# Antibody edits against a Kineococcus BON domain-containing protein

The target is a BON domain-containing protein from Kineococcus: MEPLIVQRLRDAAEDRRVDPDRTADVTLHLIGGRSLTGSVLAVEDGAAYLDLTGVPTVVDLTTIVAAD

The starting antibody Fv, numbered sequentially along each chain: VH: EVQLQQSGAELVKPGASVKLSCTASGFTITTFSMHWVKQRPEQGLEWIGRIYPDSGNIKYDPKFQGKATITADTSSNTAYLQLSSLTSEDTAVYYCARGTFFDYWGQGTTLTVSS VL: DIVLTQSQKFMSTSVGDRVSVTCKASQNVGGWLAWYQQKPGQSPKALIYSATNRYSGVPDRFTGSGSGTDFTLTISNVQSEDLAEYFCQQTSSDFSTFGGGTKLEIK

This is the structural model for those sequences.
């Protein structure tokens, strides 16, 4: 797990909490080549909580290889 | 074992202030949001607000703006709820809970406001 | 404000029955809904997260369903220990709100 990826996701969650109207989505690139794009609500206990157009998606941080 | 241990029951007079505590064990509060919930028998559960202890970001339900102050002390792994200018309407059980989906709750603290 | 309405405040049933507790949101909350059980004298206990997912240790007779605005907690093969109040909760916004609760009595 890359510490910089985790910090980027925490920063995205905090940016959303401060100004949700100006916060861009994040694209997560996962082990196995899949990607997820959504807003980051929280990073809690080793997982990222994403909102994919209303669908709660909980992503294990260890499966994330990059975040844009 | 994840636990949220809340402070003991309080009996206080109108107009006073009280500070309730919620101490976590089995996890570090900087890794979760921490929430406070009020419960009265006829009124059900009311969300008061939450804090992200890592950043200090706090949000309140508008009904509790000016009534409630939520803080956290990361060194003691404890979240706090302070209630000011107490009235009989503040008589309730207060719960703390953690995380986006409130997976663990404290045992509750009974606050009684009586003259 | 997102209002959650549990239209039945009180339900009575018998051991072995199937009951459904409903929760209607005033706005689309997607799947950002949870269910809690509160037995008399106890704190709430988490049952369901993300509308349909049971927490570990929750009996499989508890089933969450729905998305958007209409949600249901179904209890199959009701047991005497299921005597409790059941609450829905939404977490889709910066604010969380709870339904008014449904008290389940066992005859």
């Amino acid at each position: 797990m890359e510490p910089l990826i985790v910090q980027r996701l925490r920063d995205a969650a905090e940016d959303r909490r401060v100004d949700p109207d100006r916060t861009a989505d994040v694209t997560l690139h996962l082990i196995g080549g899949r990607s997820l794009t959504g807003s980051v609500l929280a990073v809690e206990d080793g997982a990222a909580y994403l909102d994919l157009t209303g669908v709660p998606t909980v992503v294990d941080l260890t499966t994330i290889v990059a975040a844009d | 074992e994840v636990q949220l241990q809340q402070s003991g029951a309080e009996l206080v007079k109108p107009g006073a202030s009280v500070k309730l505590s919620c101490t976590a064990s089995g996890f570090t509060i900087t890794t979760f949001s921490m929430h406070w919930v009020k419960q009265r028998p006829e009124q059900g559960l009311e969300w008061i607000g939450r804090i992200y202890p890592d950043s200090g970001n706090i949000k309140y339900d508008p009904k509790f703006q000016g009534k409630a102050t939520i803080t956290a002390d990361t060194s003691s792994n404890t979240a706090y709820l302070q209630l000011s200018s107490l009235t009989s309407e503040d008589t309730a059980v207060y719960y703390c809970a953690r995380g986006t989906f409130f997976d663990y709750w404290g045992q509750g603290t009974t606050l009684t406001v009586s003259s | 404000d997102i209002v959650l309405t549990q239209s039945q405040k009180f339900m009575s049933t018998s051991v072995g029955d199937r009951v459904s507790v409903t929760c209607k949101a005033s706005q689309n909350v997607g799947g950002w809904l949870a269910w809690y059980q509160q037995k008399p004298g106890q704190s709430p206990k988490a049952l369901i997260y993300s509308a349909t997912n049971r927490y570990s240790g929750v009996p499989d007779r508890f089933t969450g369903s729905g998305s958007g605005t209409d949600f249901t907690l179904t209890i199959s093969n009701v047991q005497s220990e299921d005597l409790a109040e059941y609450f829905c909760q939404q977490t889709s916004s910066d604010f969380s709100t709870f339904g008014g609760g449904t008290k389940l009595e066992i005859k």

All structures and binding outcomes here are computed predictions, not laboratory measurements.

## The heavy-chain loops and light-chain CDR-L1

True or false: heavy-chain T31S+T100F makes the antibody a weaker binder.

Prediction: False, it becomes stronger, and this mutant is now the best design so far. Heavy-chain S31 keeps the backbone hydrogen bond to target D45. Heavy-chain F100 gives up threonine's side-chain hydrogen bond to target E44, keeps the backbone one, and settles against target L41 and Y49. Heavy-chain F101 now meets Y49 too, and light-chain S93 hydrogen-bonds to target R16. Covering the hydrophobic patch plausibly helps, though neither edit is tested alone.

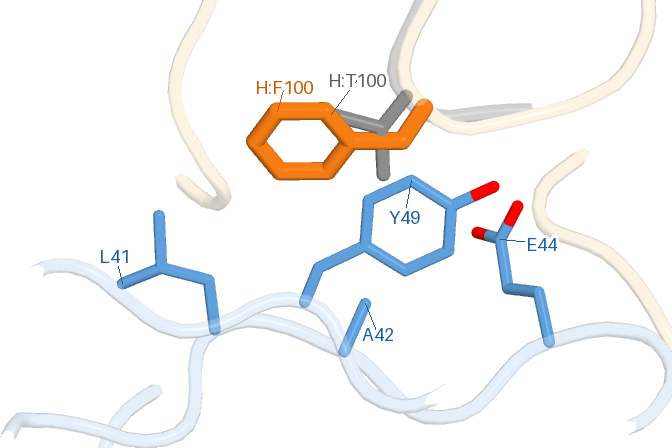
Heavy-chain T100F, with the old side chain gray, the new one orange, and target L41, A42, E44 and Y49 blue. These views use one predicted model apiece and draw its polar contacts as dashes; some don't hold up in repeat predictions, and the text doesn't count them.

Suppose we swap in heavy-chain R50D+G99R and light-chain G31W. Is that an upgrade for binding?

Prediction: No, a steep downgrade, with no reliable placement on the target. Heavy-chain R50D removes a positive charge near target R17, which looks helpful. But bulky residues also replace two glycines: heavy-chain G99, which grazes target E44, and light-chain G31, whose backbone bonds to target G54. Crowding may outweigh any electrostatic relief.

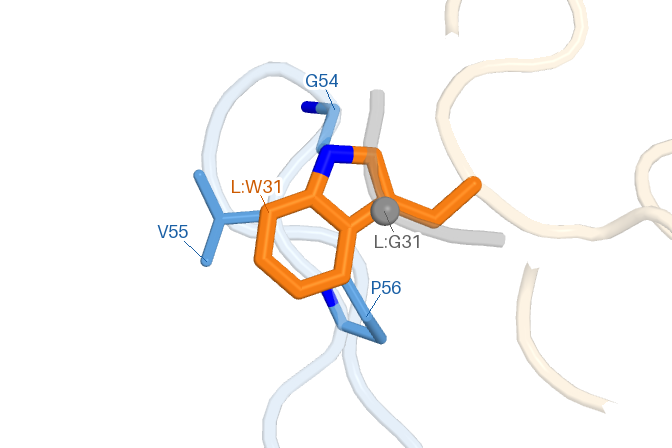
Light-chain G31W beside target G54, V55 and P56.

Assume heavy-chain F32M+S33D+R50E is introduced. Is binding expected to drop?

Prediction: Yes, sharply, and the bound arrangement becomes uncertain. Before the edits, heavy-chain F32 rests against target E44 and D45, while heavy-chain S33 hydrogen-bonds to E44. An aspartate there could repel this acidic pair, whatever heavy-chain E50 offers target R17.

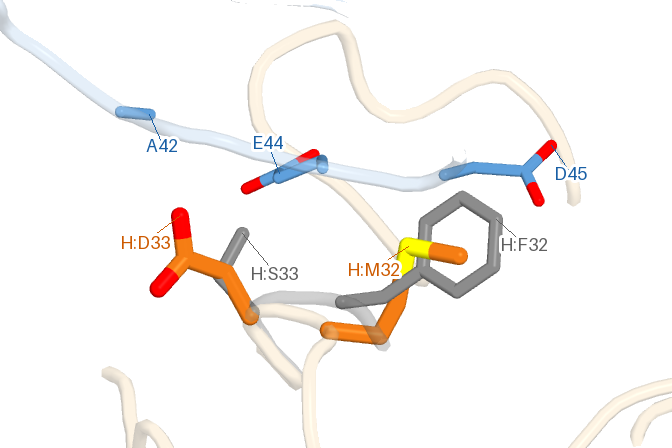
Heavy-chain F32M+S33D, overlaid on the earlier pose, with target A42, E44 and D45.

Does heavy-chain S55R+N57Q with light-chain G31E leave binding intact?

Prediction: No, it badly impairs binding, and no dependable complex emerges. Heavy-chain S55 and N57 both hydrogen-bond to target E14, and longer replacements may overshoot it despite arginine's complementary charge. Losing the light-chain glycine is another possible cause.

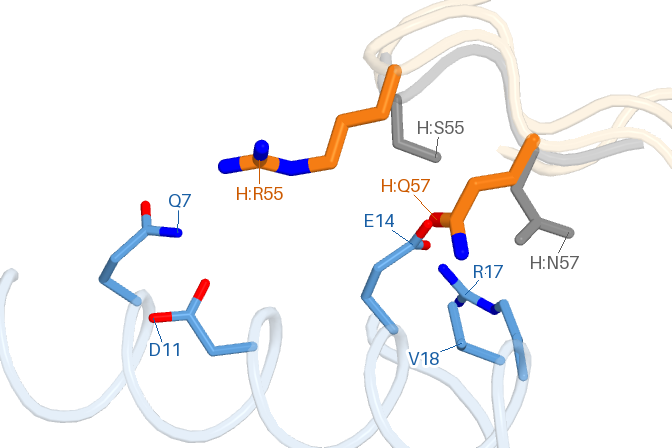
Heavy-chain S55R+N57Q, overlaid on the earlier pose, near target D11, E14 and R17.

## Around target Y49 and the helical residues

True or false: heavy-chain Y52F+F100N weakens binding.

Prediction: True, it becomes far weaker, leaving the new contacts unclear. Heavy-chain Y52, which lies against target R17, loses only its hydroxyl. Heavy-chain F100 loses the whole ring that covers target L41 and Y49, and a small polar amide probably suits that patch poorly.

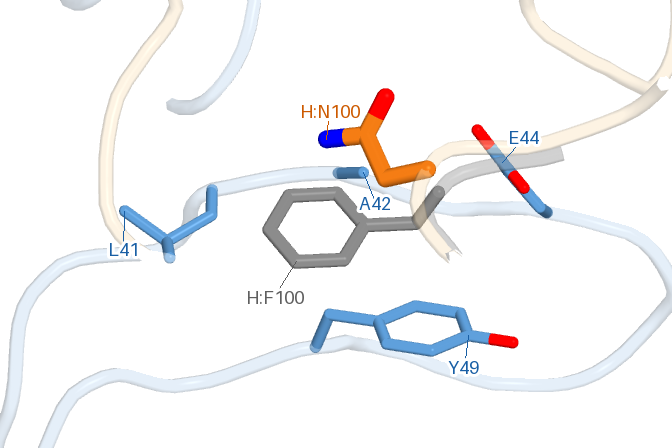
Heavy-chain F100N, overlaid on the earlier pose, with target L41, A42, E44 and Y49.

Suppose we make heavy-chain D54E+F101L and light-chain S92Y. Is that an upgrade?

Prediction: Yes, an upgrade, and all three edits carry forward. Heavy-chain D54 has no steady partner, but glutamate, one carbon longer, forms a salt bridge with target R10. Heavy-chain L101 keeps the contact with target Y49, and light-chain Y92 gains a backbone hydrogen bond to target R16.

The neighbours adjust too. Heavy-chain Y52, heavy-chain F100 and light-chain W32 gain contact with target E44, A42 and Y49, respectively. Heavy-chain F32, S55 and N57 let go of target E44, E14 and R17, respectively. No single edit can claim the benefit.

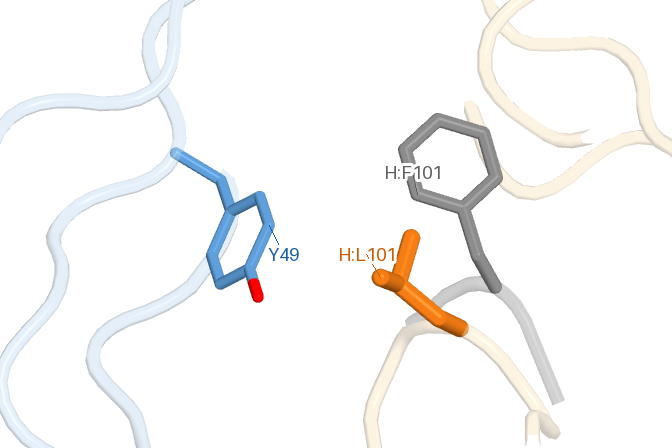
Heavy-chain F101L beside target Y49.

Assume heavy-chain F32L and light-chain G31I go in. Does binding drop?

Prediction: Yes, steeply, with no trustworthy fit. Heavy-chain F32 lies against target D45, and leucine may not reproduce its flat surface. Branched isoleucine could also disturb the close backbone pairing of light-chain G31 with target G54.

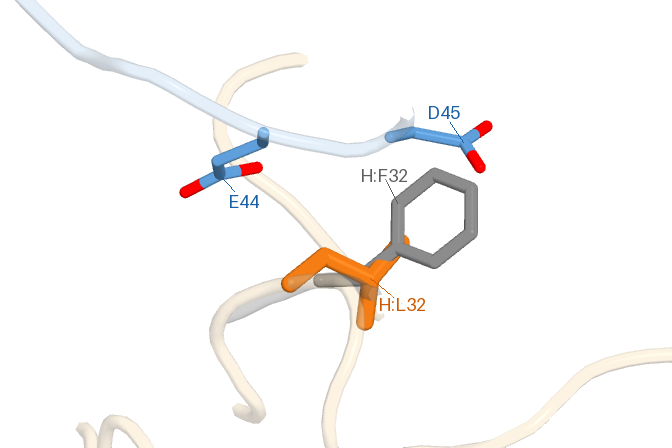
Heavy-chain F32L beside target E44 and D45.

Does binding survive heavy-chain Y52L+F100L with light-chain D94T?

Prediction: No, it is severely impaired, and the antibody's position is uncertain. The heavy-chain rings being replaced cover target R17 and E44, and target L41, A42 and Y49. Light-chain D94 supplies a negative charge against R17. Leucine is hydrophobic but may lack the necessary breadth, and the lost charge could matter too.

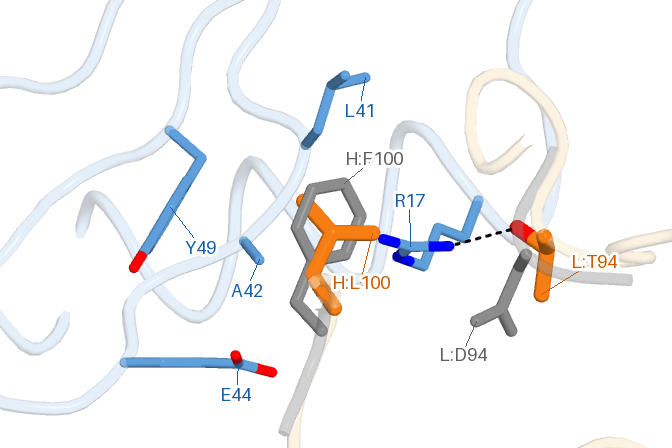
Heavy-chain F100L and light-chain D94T with target R17, L41, A42, E44 and Y49.

## Light-chain CDR-L3 and the interface rim

True or false: light-chain T91A makes a weaker binder.

Prediction: False; binding barely shifts, and the edit is not kept. Threonine and alanine both merely brush target L41. A hydrogen bond appears between heavy-chain Y52 and target E44, without evident benefit.

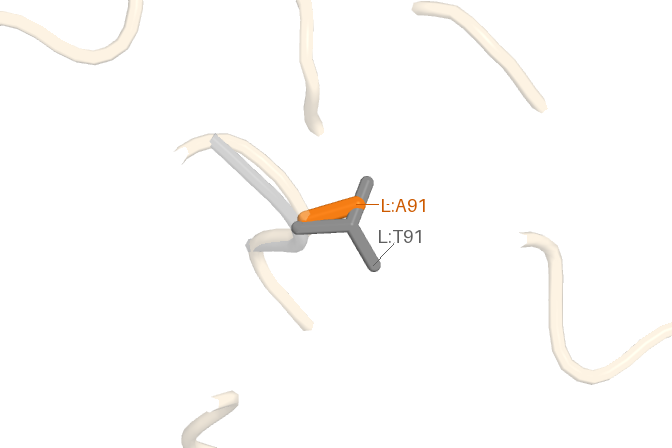
Light-chain T91A, with no target residue close enough to draw.

Suppose we substitute heavy-chain E54S and light-chain G31S+Y92S. Is binding upgraded?

Prediction: No, it is heavily downgraded, with no convincing complex. Serine cannot reproduce the salt bridge from heavy-chain E54 to target R10. Light-chain G31 and Y92 make backbone hydrogen bonds to target G54 and R16, which serine could retain in principle, so altered loop shape may contribute.

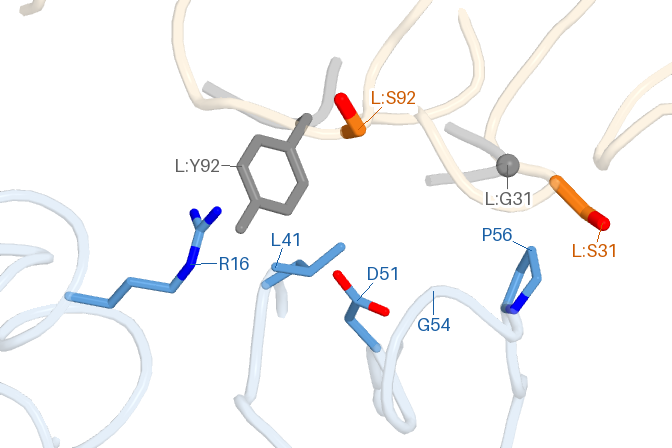
Light-chain G31S+Y92S with target R16, L41, D51, G54 and P56.

Assume light-chain F95L is introduced. Should we expect binding to fall?

Prediction: No, it rises, and this mutant becomes the best design so far. Neither residue steadily touches the target. Heavy-chain Y52 gains its hydrogen bond to target E44, but light-chain T91A produces that bond without improvement, so the contacts do not explain this gain.

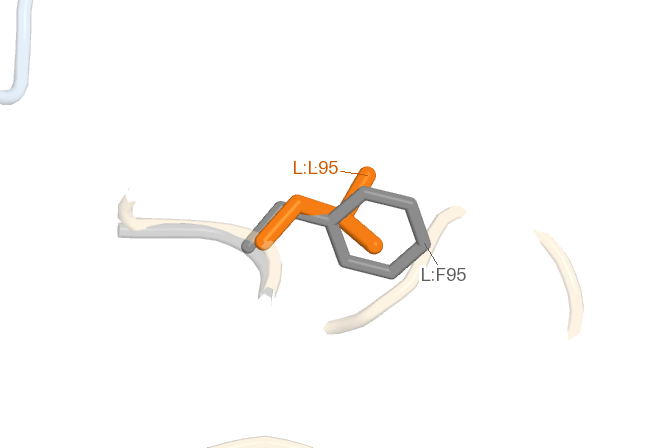
Light-chain F95L, with no target residue within drawing range.

Does light-chain L33I leave binding intact?

Prediction: Yes, essentially untouched, and the edit is not carried forward. One hydrophobic isomer replaces another, and neither has a lasting target contact.

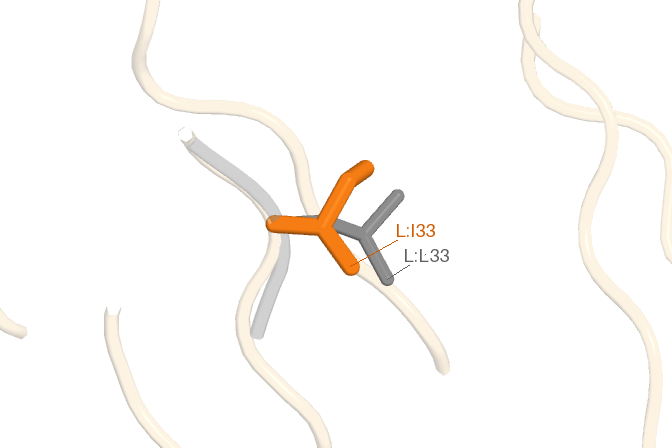
Light-chain L33I, with no target residue near enough to show.

True or false: heavy-chain I58T with light-chain T52S weakens binding.

Prediction: False; it hardly moves, and neither edit is kept. Neither position engages the target before or after. The hydrogen bond from heavy-chain Y52 to target E44 disappears, again suggesting that it matters little.

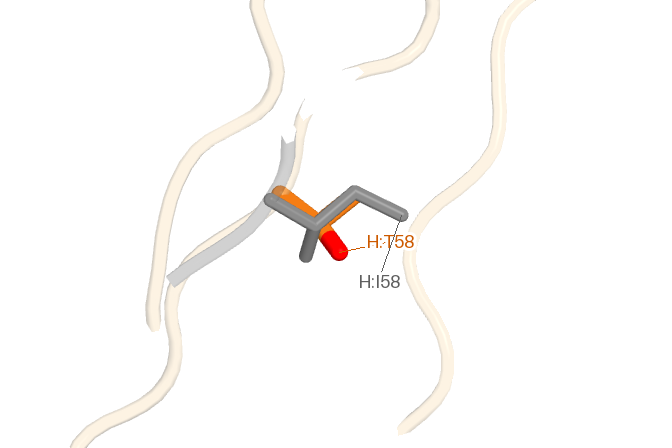
Heavy-chain I58T, with no target residue in drawing range.

Suppose we combine heavy-chain I58T+F102M with light-chain T91A. Is that an upgrade?

Prediction: No, more of a wash, so the best design so far stands. Both heavy-chain positions remain without steady target partners, and light-chain A91 only skims target L41, as threonine does.

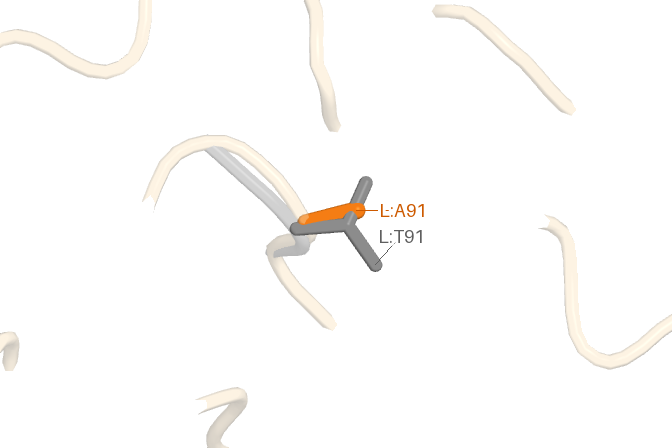
Light-chain T91A, with no target residue close enough to show.

## The loops facing the target's strands

Assume heavy-chain S33E+F100W and light-chain S50M are introduced. Does binding drop?

Prediction: Yes, greatly, and the new contacts cannot be assigned. All three edits enlarge contact residues: heavy-chain S33 at target E44, heavy-chain F100 on the hydrophobic patch, and light-chain S50 against target P56. Crowding is plausible, as is repulsion between the new glutamate and E44.

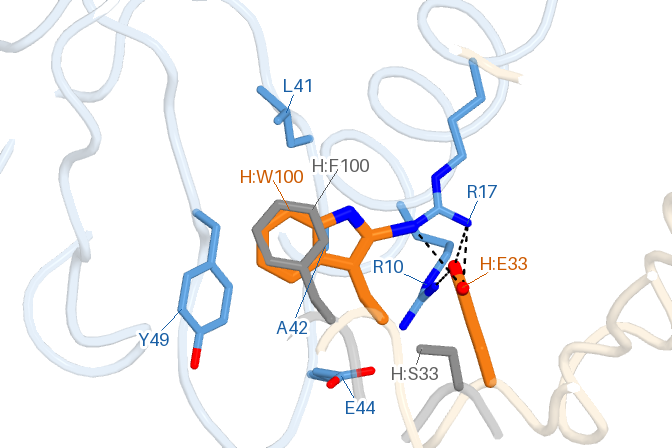
Heavy-chain S33E+F100W near target R17, L41, E44 and Y49.

Does heavy-chain G99A+L101Y leave binding intact?

Prediction: No, it impairs binding. Heavy-chain A99 still grazes target E44, and heavy-chain Y101 still meets target Y49. Heavy-chain Y52 loses its hydrogen bond to E44, but that loss is tolerated elsewhere, so the contacts leave the decline unexplained.

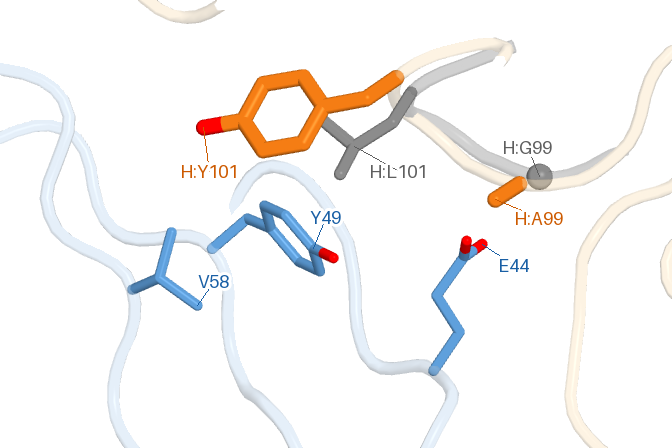
Heavy-chain G99A+L101Y with target E44, Y49 and V58.

True or false: heavy-chain S31K+F32E+Y52W makes a weaker binder.

Prediction: True, far weaker, with no reliable binding arrangement. Heavy-chain S31 and F32 both contact target D45. Lysine might suit that acid, but the adjacent glutamate probably repels it. Tryptophan may also fit poorly where heavy-chain Y52 meets target R17 and E44.

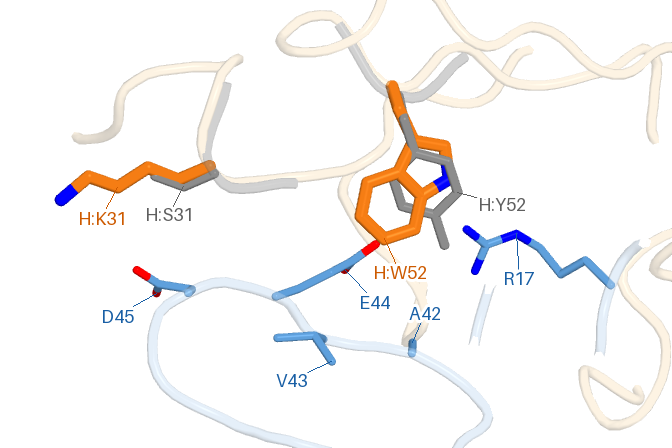
Heavy-chain S31K+Y52W near target R17, E44 and D45.

Suppose we swap in heavy-chain F32N+E54Q and light-chain W32V. Is that an upgrade?

Prediction: No, a downgrade. Heavy-chain N32 only brushes target E44 and D45, and neutral heavy-chain Q54 loses the salt bridge to target R10. Light-chain W32 spans target L41, Y49, L50, D51 and P56 and hydrogen-bonds to D51, whereas valine reaches only L41. Any of these losses could contribute.

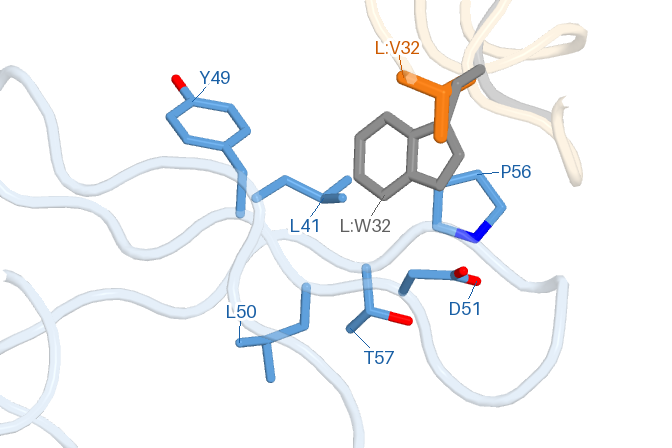
Light-chain W32V with target L41, Y49, L50, D51 and P56.

## The whole interface

The best design overall carries heavy-chain T31S+D54E+T100F+F101L and light-chain S92Y+F95L, and is predicted to bind far better than the start.

Its sequence: VH: EVQLQQSGAELVKPGASVKLSCTASGFTITSFSMHWVKQRPEQGLEWIGRIYPESGNIKYDPKFQGKATITADTSSNTAYLQLSSLTSEDTAVYYCARGFLFDYWGQGTTLTVSS VL: DIVLTQSQKFMSTSVGDRVSVTCKASQNVGGWLAWYQQKPGQSPKALIYSATNRYSGVPDRFTGSGSGTDFTLTISNVQSEDLAEYFCQQTYSDLSTFGGGTKLEIK

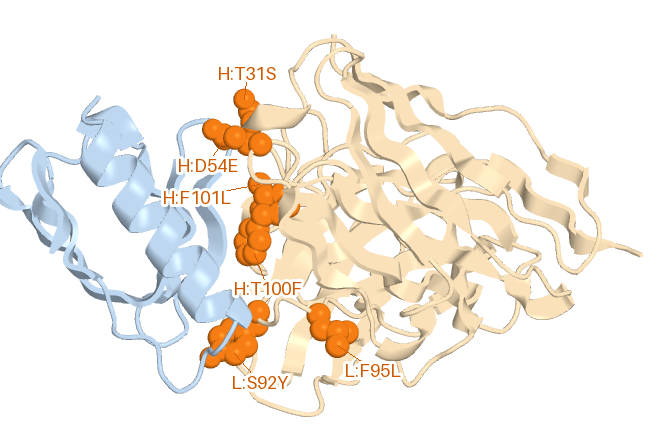
The final complex, with the target pale blue, the antibody pale orange and side chains changed from the start as orange spheres.

What does this target want? The predictions favor broad hydrophobic cover around target L41 and Y49, supplied by aromatic heavy-chain F100 and light-chain W32, with heavy-chain L101 alongside. At target E44 and D45, they favor the backbone bond of heavy-chain S31, the rings of heavy-chain F32 and Y52, and a small hydrogen-bonding residue, heavy-chain S33.

Along the helical surface, the favored design pairs acidic heavy-chain E54 and light-chain D94 with target R10 and R17, while heavy-chain N57 and light-chain Y92 hydrogen-bond to target E14 and R16. Light-chain L95 is predicted to help without steady contact.

The predictions disfavor acids at heavy-chain positions 32 and 33, added bulk at heavy-chain G99, replacing the final design's contact rings, and every tested replacement of light-chain G31. These cautions all come from mutants with several edits, so each position's share remains an inference.